Substitutions in an antibody Fv against a PIN domain protein

The starting design is an antibody Fv that the modelling cannot place with confidence on its target, a PIN domain DNA-binding protein from Sutterellaceae. All structures and binding outcomes here come from computation, and none has been measured.

Target sequence: MSPQKIDLINYLEGARFIERPLSVPSCVLDTNVVLDILLFADKNTEPIQQLLASGQLLALGHYDTLYEFADVISRSQFKLTESQIKEKLHAWIKLHWLIKEPLPTVGYCKDHDDDKFFNLAHLCSAQYLISKDKKVLKAKGKAKRFGCIVIKPENLNL

Starting design: VH: QVQLVESGGGVVRPGRSLRLSCAASGFKFEFYNMNWVRQAPGKGLEWVAYIAAAFDAAYYRDSVKGRFTISRDDSKNTLYLQMNSLRTEDTAVYYCARDGEPKSERRPINFAMDVWGLGTTVTVSS VL: DIVMTQSPLSLSVTPGEPASISCRSSQSLQRTNVPPPLDWYLQKPGHSPQLLIYLGSNRFSGVPDRFSGSGSGTEYTLKISRVEAEDVGVYYCMQFLQFPRTFGQGTKLEIK

Predicted structure:
Amino acid sequence: MSPQKIDLINYLEGARFIERPLSVPSCVLDTNVVLDILLFADKNTEPIQQLLASGQLLALGHYDTLYEFADVISRSQFKLTESQIKEKLHAWIKLHWLIKEPLPTVGYCKDHDDDKFFNLAHLCSAQYLISKDKKVLKAKGKAKRFGCIVIKPENLNL
Amino acid sequence: QVQLVESGGGVVRPGRSLRLSCAASGFKFEFYNMNWVRQAPGKGLEWVAYIAAAFDAAYYRDSVKGRFTISRDDSKNTLYLQMNSLRTEDTAVYYCARDGEPKSERRPINFAMDVWGLGTTVTVSS
Amino acid sequence: DIVMTQSPLSLSVTPGEPASISCRSSQSLQRTNVPPPLDWYLQKPGHSPQLLIYLGSNRFSGVPDRFSGSGSGTEYTLKISRVEAEDVGVYYCMQFLQFPRTFGQGTKLEIK
């Protein structure tokens, strides 16, 4: 099942959209961290899972980050059925607060596929961008210029 | 009308099991984090367990960990508490409670227990 | 676990007079530039608990403005500017900085 066959717009009907000002901190989750939370229940994400579960930290999302998640979980290496993919897409929607505006196309990373996470964090003034990807972590100096801390999930303290 | 209704309480001997249910209506249950809170006769409130909406995470007070299991069935709008190896100190009224901000049915903000059920009574006596 | 200690445990108030309930946490609930994860609940006689105040100082929908919450660090206060007969019950603070979530012991408010 490819992302083009999935009508992602239908999942947006249940989505929560940002209303500002926020009373709690916000973050952007790299796709690898979302996979660790939703598919793998990775121990290194336990501290941020508690914050996300309790509402003390809000995860920000966008159609572009949803599309990447849908593309990744549809790959054969995850061996998910169509029913399981739908379940994880619903879980992704429940996890995130969404932005409707198109993302800027500013370059941050050598891998341009990762720029969307930085552009989302910048657009929303997110306090954190959470990733375990070395290329994303290496660009942390650029995120600091707009007040965003790029950090591994196991290292976050509020 | 937003509503939570608990059921499944009863009188049992120590060591036995009970399963509590909490039927939710009037809101999109699948988006809300949920709690069980109990109150022993003449005593204060005691938080028991919590389950996240978005992912497979559950949290328990230490005294019930390993004996109690919180779960949910979003297709039935129902929260559960499986209580095994019951002890006399588990005797209480059990409330289910919804986390979230009451201003938005489509956008729960999970800060406070804003909707409570009426409770169901569990009595564990020998 | 974070221990929440309320005082007084019992309070008798003449109608129309103010009341104040304190809640002390065993560790700071304060976070930088974020409201404290501290709620207040009221349980009226024979009823389920109801939310009064969330995130330290925010009144829940429908709660009269005579109720106010304040505090920081380890010290939090619920105030009722003019107590009414309908305010009778047991008041609880609760922290959600970390799991397990913990309540104070409760403060019983009665009318003199």
């Amino acid at each position: 099942m490819s992302p083009q066959k999935i009508d992602l717009i239908n999942y947006l009907e249940g989505a929560r959209f940002i209303e500002r000002p926020l009373s709690v901190p916000s973050c952007v989750l790299d796709t690898n961290v979302v996979l660790d939370i939703l598919l793998f229940a990775d121990k290194n994400t336990e501290p941020i899972q508690q914050l996300l579960a309790s509402g003390q930290l809000l995860a920000l999302g966008h159609y572009d980050t949803l599309y990447e998640f849908a593309d990744v979980i549809s790959r054969s290496q995850f061996k998910l059925t169509e029913s399981q993919i739908k379940e994880k897409l619903h879980a992704w929607i429940k996890l995130h607060w969404l932005i409707k505006e198109p993302l800027p196309t500013v370059g941050y990373c050598k891998d341009h596929d990762d720029d969307k996470f930085f552009n989302l964090a910048h657009l929303c003034s997110a306090q954190y961008l959470i990733s375990k990807d070395k290329k994303v972590l290496k660009a942390k100096g650029k995120a600091k210029r707009f007040g965003c801390i790029v950090i591994k999930p196991e290292n976050l303290n509020l | 009308q937003v509503q939570l209704v608990e059921s499944g309480g009863g009188v049992v001997r120590p060591g036995r099991s009970l399963r509590l249910s909490c039927a939710a209506s009037g809101f999109k249950f699948e988006f809300y984090n949920m709690n069980w809170v109990r109150q022993a006769p003449g005593k204060g409130l005691e938080w028991v367990a919590y389950i996240a909406a978005a992912f497979d995470a559950a949290y328990y007070r230490d005294s019930v960990k390993g004996r109690f299991t919180i779960s949910r069935d979003d297709s039935k709008n129902t929260l559960y508490l499986q209580m095994n190896s019951l002890r006399t100190e588990d005797t209480a009224v059990y409330y289910c409670a919804r986390d979230g901000e009451p201003k938005s049915e489509r956008r729960p903000i999970n800060f406070a227990m804003d909707v409570w059920g009426l409770g169901t009574t569990v009595t564990v006596s020998s | 676990d974070i221990v929440m200690t309320q005082s007084p445990l019992s309070l008798s108030v003449t109608p129309g007079e103010p009341a104040s309930i304190s809640c002390r946490s065993s560790q700071s609930l304060q976070r930088t530039n974020v409201p404290p994860p501290l709620d207040w609940y009221l349980q009226k006689p024979g009823h389920s608990p109801q939310l009064l105040i969330y995130l330290g100082s925010n009144r829940f929908s429908g709660v009269p403005d005579r109720f106010s919450g304040s505090g920081s660090g380890t010290e939090y206060t619920l105030k009722i500017s003019r107590v009414e007969a309908e305010d009778v019950g047991v008041y609880y603070c609760m922290q959600f900085l970390q799991f397990p979530r913990t309540f104070g012991q409760g403060t019983k408010l009665e009318i003199k």

Binder residues carry H: or L: for the heavy or light chain, and target residues have no prefix. Numbering runs sequentially along each chain rather than by an antibody scheme. Each step is compared with the parent, the best design so far.

Q: What does H:Phe55Val do in CDR-H2?

A: Computed binding goes down, and the starting design remains the parent. A small branched side chain replaces an aromatic ring, but neither design has a reliable placement, so contacts cannot explain the loss.

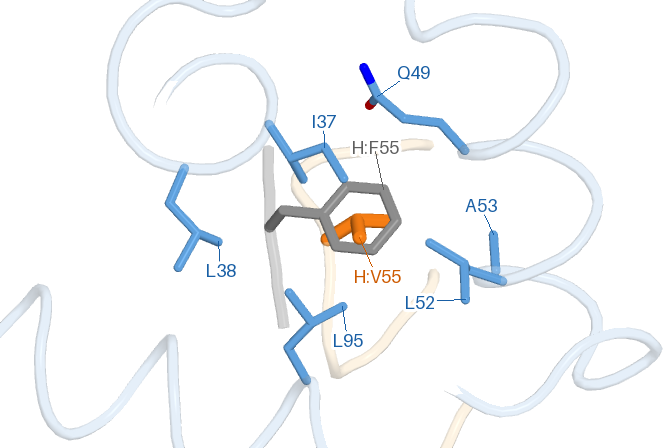
H:Phe55Val with Ile37, Leu52 and Leu95, showing the old side chain in gray, the new in orange and target residues in blue. The close-ups each come from a single predicted structure, whose polar contacts are dashed; the text counts only contacts that most of the models share.

Q: How does H:Arg107Ser fare in CDR-H3?

A: Computed binding goes up, and this becomes the parent. The binder now has a credible placement, with the serine just grazing Ser23. So faint a contact suggests that removing arginine's bulk or charge matters more than anything serine adds.

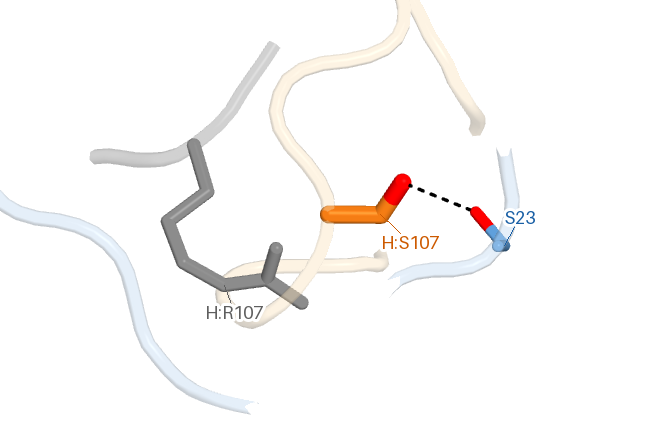
H:Arg107Ser with Ser23, the old binder overlaid on the new pose.

Q: What follows from L:Val34Leu in CDR-L1?

A: Computed binding goes down, so the parent stays. The longer leucine rests against Pro25 just as valine does, and H:Tyr50 gains contact with Ser54. These contacts do not account for the drop.

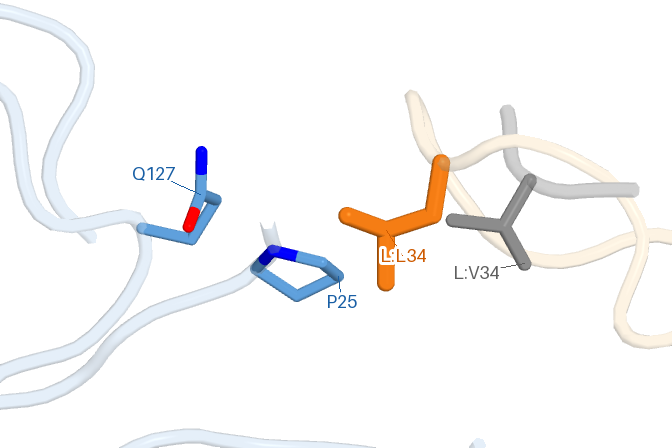
L:Val34Leu with Pro25 and Gln127.

Q: What is the effect of H:Arg106Lys in CDR-H3?

A: It sends computed binding down, and arginine stays. Arginine brushes Glu19, whereas lysine keeps no consistent contact, and H:Phe55 loses its packing against Leu52. Positive charge alone apparently cannot stand in for arginine's longer, broader side chain.

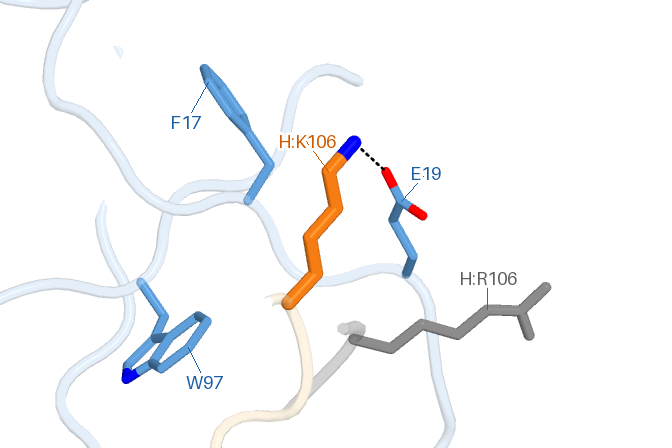
H:Arg106Lys with Phe17, Glu19 and Trp97, the old binder overlaid on the new pose.

Q: What happens with H:Phe55Trp and H:Arg106Asn together?

A: Computed binding goes down, and the pair is dropped. H:Phe55 lies in a largely hydrophobic patch formed by Ile37, Gln49, Leu52, Ala53 and Leu95. Tryptophan adds Leu38 and a hydrogen bond to Gln49 but loses Leu52. H:Asn106 skims Phe17 instead of Glu19. Losing the arginine may again be costly, though this step cannot separate the two effects.

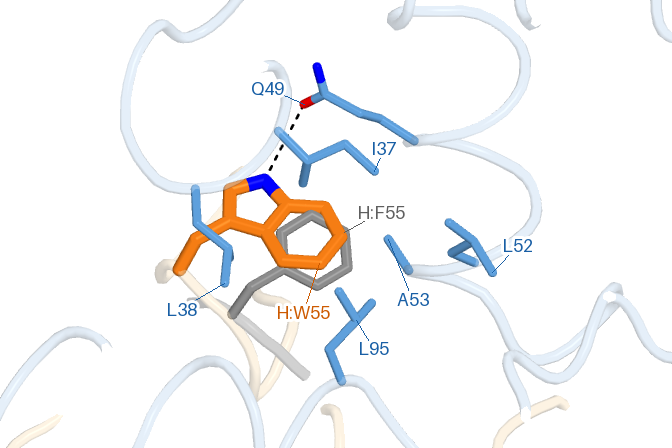
H:Phe55Trp with Ile37, Leu38, Gln49 and Leu52.

Q: How about H:Ala53Asp in CDR-H2 with H:Pro108Tyr in CDR-H3?

A: Computed binding goes down sharply, and the parent stands. In the parent, H:Ala53 grazes Lys94 and H:Pro108 sits against Leu58 and Trp97, while the variant cannot be placed reliably. Either the new charge or the exchange of a compact, rigid ring for a bulky one could be responsible.

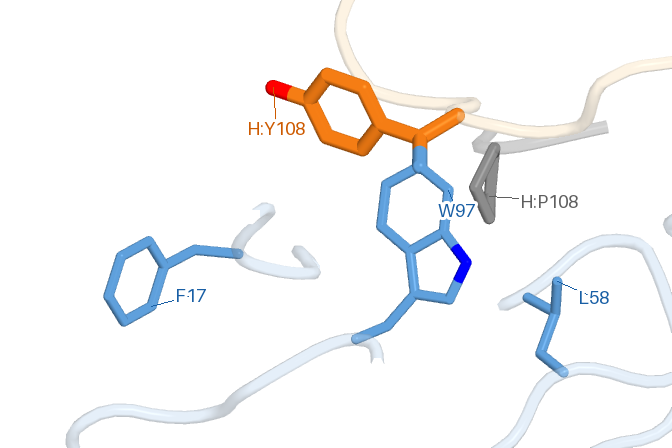
H:Pro108Tyr with Phe17, Leu58 and Trp97.

Q: What comes of H:Phe31Tyr in CDR-H1 with H:Phe55Ser?

A: Computed binding goes far down, so neither is kept. The parent's rings cover Arg16 and the patch around Leu52, respectively, and the variant has no dependable pose. A small polar serine plausibly leaves that patch unfilled, in keeping with the valine result, but the tyrosine's hydroxyl may also contribute.

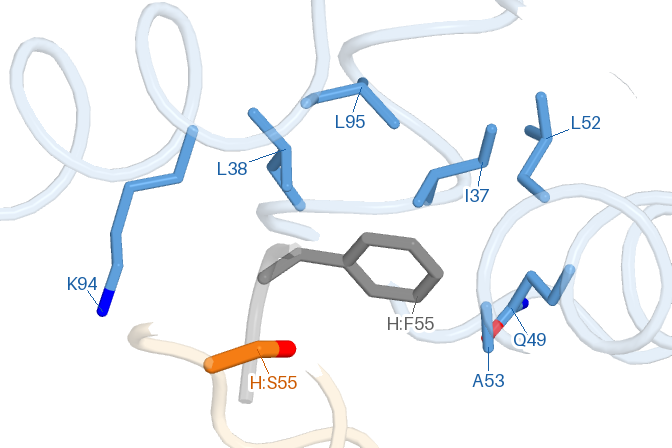
H:Phe55Ser with Ile37, Leu52 and Leu95, the variant overlaid on the earlier pose.

Q: What do L:Arg31Ser and L:Thr32Pro do in CDR-L1?

A: They take computed binding steeply down and are discarded. In the parent, L:Arg31 hydrogen-bonds to Gln56 and L:Thr32 lightly touches Leu158. The variant's placement is uncertain. Serine may be too short to make that bond, or proline may distort the loop.

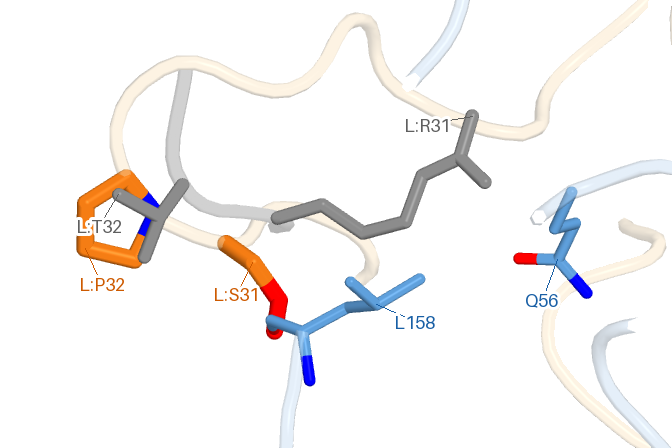
L:Arg31Ser and L:Thr32Pro with Gln56 and Leu158.

Q: How does L:Pro37Leu fare in the same loop?

A: Computed binding goes up, giving a new parent. Proline scarcely reaches Gln56, whereas leucine packs against it. The longer nonpolar side chain probably fills space beside this target loop residue.

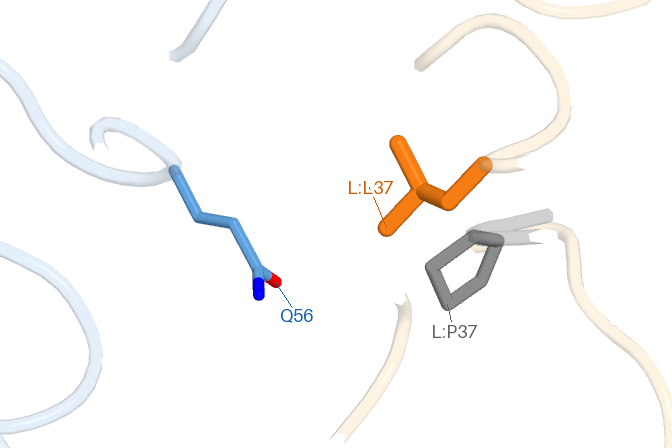
L:Pro37Leu with Gln56.

Q: What results from H:Pro102Lys and H:Asn110Thr in CDR-H3?

A: Computed binding stays about level, and the parent is retained. Lysine gives up proline's packing against Leu58 and Trp97. Threonine only brushes Ser54 and Gly55, where asparagine hydrogen-bonds to the Gly55 backbone. H:Phe111 also loses Val24, but H:Pro108 gains Trp97, which may partly compensate.

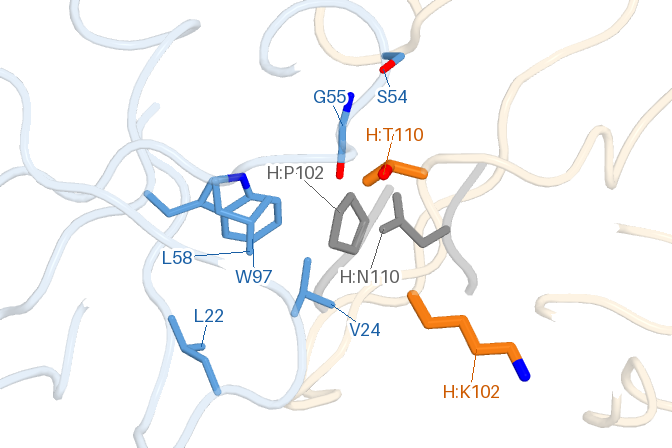
H:Asn110Thr and H:Pro102Lys with Ser54, Gly55, Leu58 and Trp97.

Q: What happens when H:Phe55Trp is paired with H:Ser104Pro in CDR-H3?

A: Computed binding goes up, and both enter the parent. Tryptophan covers the same residues as the parent's phenylalanine, including Leu38 and Leu52. H:Ser104 has no stable contact, but proline nestles against Leu22, Leu58 and Trp97, and its backbone hydrogen-bonds to Ser23, as does that of H:Arg106. Meanwhile H:Phe31 loses Ile93 and Lys94, and H:Phe111 loses Val24. Proline may brace the loop against this nonpolar surface, although its share of the gain is not isolated.

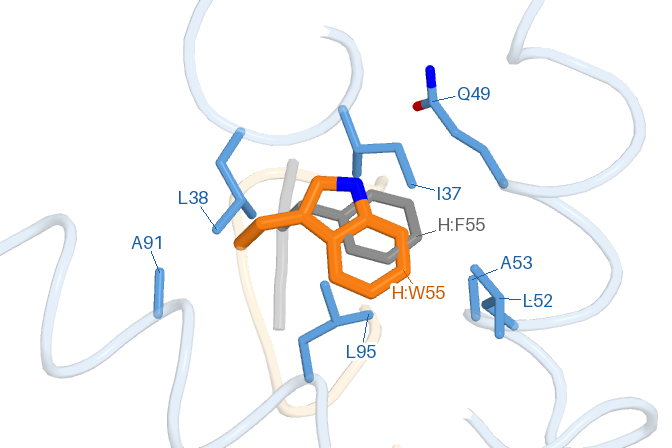
H:Phe55Trp with Ile37, Leu38, Leu52 and Leu95.

Q: How about H:Tyr50Trp in CDR-H2 with L:Leu97Phe in CDR-L3?

A: Computed binding goes down a long way, leaving the parent in place. Tryptophan still lies against Ala53 but lacks tyrosine's hydrogen bond to its backbone. L:Phe97 merely grazes Gln56, to which the leucine's backbone hydrogen-bonds. L:Arg31 gains a bond to the Leu158 backbone, but H:Pro104 loses Leu22 and H:Arg106 loses its bond to Ser23. The larger rings may disturb closely fitted polar contacts.

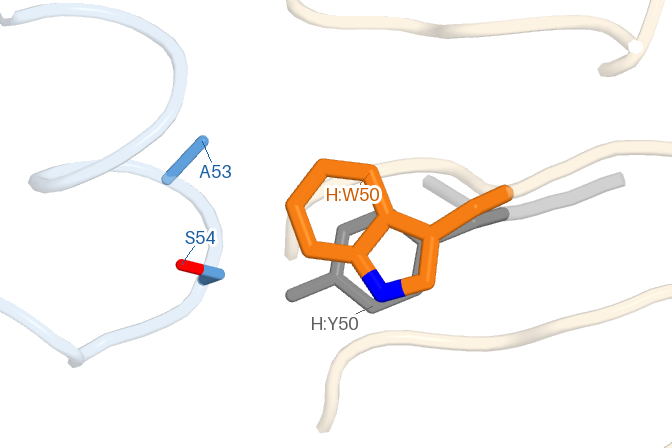
H:Tyr50Trp with Ala53 and Ser54.

Q: What follows from H:Tyr59Gly in CDR-H2 with H:Ser107Val?

A: Computed binding goes down heavily, and both are rejected. The parent's tyrosine lies across Gln50 and Ala53, and its serine skims Ser23. The variant finds no trustworthy pose. Glycine removes a ring from the target helix and loosens the backbone, a plausible cause, though valine may share the blame.

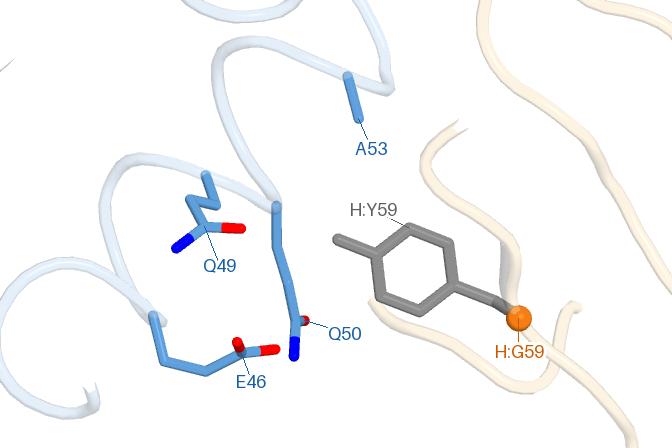
H:Tyr59Gly with Gln50 and Ala53, the variant overlaid on the earlier pose.

Q: What does L:Val34Leu do alongside L:Arg101Tyr in CDR-L3?

A: Computed binding goes up, and the pair is carried forward. Neither old residue holds a lasting contact in this parent. Leucine now meets Val24, Pro25 and Gln56, while tyrosine brushes Ser54. L:Arg31 adds packing against Gln56, and H:Pro108 replaces H:Ile109 at Val24. Since L:Val34Leu alone lowers computed binding in an earlier parent, either its value depends on its surroundings or the tyrosine substitution supplies the gain.

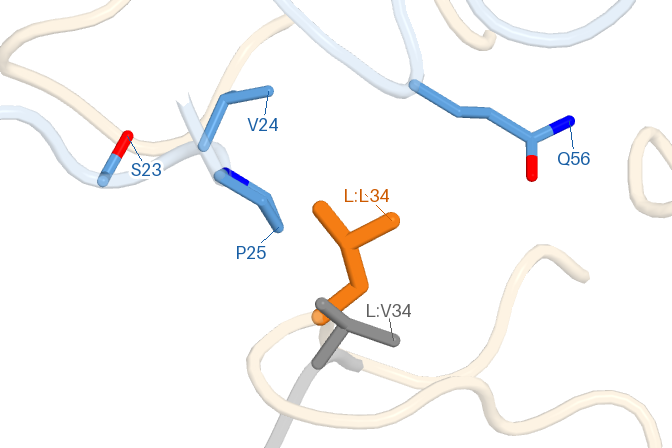
L:Val34Leu with Val24, Pro25 and Gln56.

Q: What is the effect of H:Ser107Pro with L:Gln98Asn in CDR-L3?

A: Computed binding is essentially unchanged, and the parent stays. Proline loses serine's faint touch on Ser23, and neither light-chain amide engages the target steadily. Both positions seem to contribute little direct contact.

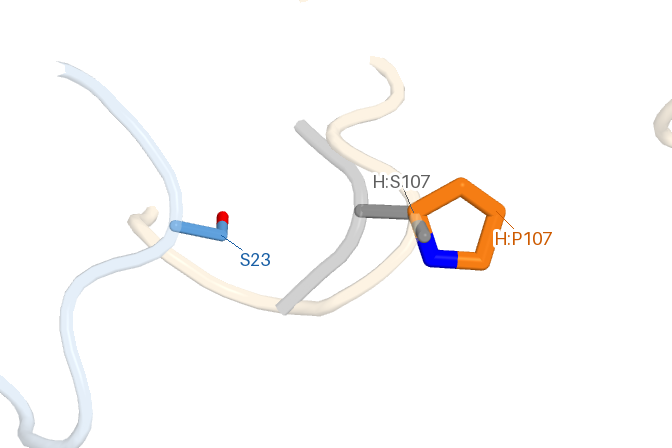
H:Ser107Pro with Ser23.

Q: How does L:Arg31Leu fare in CDR-L1?

A: Computed binding goes down sharply, so arginine is kept. It lies against Leu51, Gln56 and Leu158 and hydrogen-bonds to Gln56. Leucine only grazes the latter two, and L:Leu34 loses Val24 and Gln56. The site appears to need both arginine's reach and its polar tip, which also fits the step with serine here.

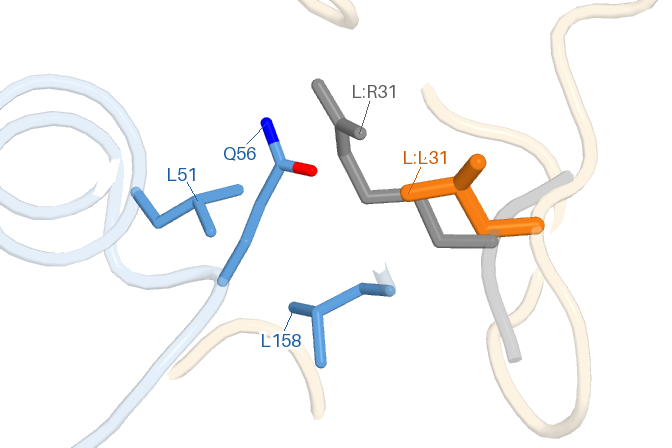
L:Arg31Leu with Leu51, Gln56 and Leu158.

The best design carries H:Phe55Trp, H:Ser104Pro, H:Arg107Ser, L:Val34Leu, L:Pro37Leu and L:Arg101Tyr. Its computed binding is far above that of the start, and its interface is confidently predicted.

Final design: VH: QVQLVESGGGVVRPGRSLRLSCAASGFKFEFYNMNWVRQAPGKGLEWVAYIAAAWDAAYYRDSVKGRFTISRDDSKNTLYLQMNSLRTEDTAVYYCARDGEPKPERSPINFAMDVWGLGTTVTVSS VL: DIVMTQSPLSLSVTPGEPASISCRSSQSLQRTNLPPLLDWYLQKPGHSPQLLIYLGSNRFSGVPDRFSGSGSGTEYTLKISRVEAEDVGVYYCMQFLQFPYTFGQGTKLEIK

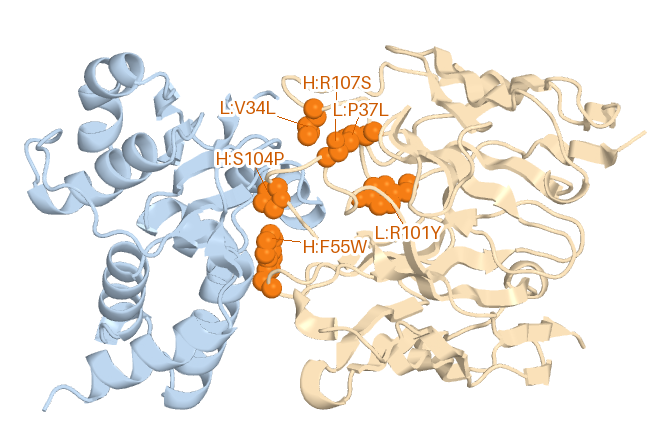
The final complex, with the target pale blue, the binder pale orange and side chains that differ from the start as orange spheres.

On the target's helices, the predictions favor aromatic side chains from CDR-H2. A large ring such as H:Trp55 covers Ile37, Leu38, Leu52 and Leu95, while H:Tyr50 and H:Tyr59 meet Ala53, the former with a hydrogen bond. H:Phe31 against Arg16 and a salt bridge from framework H:Asp74 to Lys94 extend the interface.

In CDR-H3, they favor compact residues. H:Pro104 rests on Leu58 and Trp97, backbone hydrogen bonds hold Ser23, and serine does better than arginine at H:107. Around Gln56, they favor packing from L:Leu37, L:Leu34 and H:Phe111, combined with hydrogen bonds from L:Arg31 and the backbones of L:Phe96 and L:Leu97.

The predictions argue against shrinking the side chain at H:55 or replacing L:Arg31 or H:Arg106. On the less direct evidence of paired substitutions, they also disfavor stripping the ring from H:Tyr59, putting a negative charge at H:53, or enlarging H:Tyr50, H:Pro108 or L:Leu97.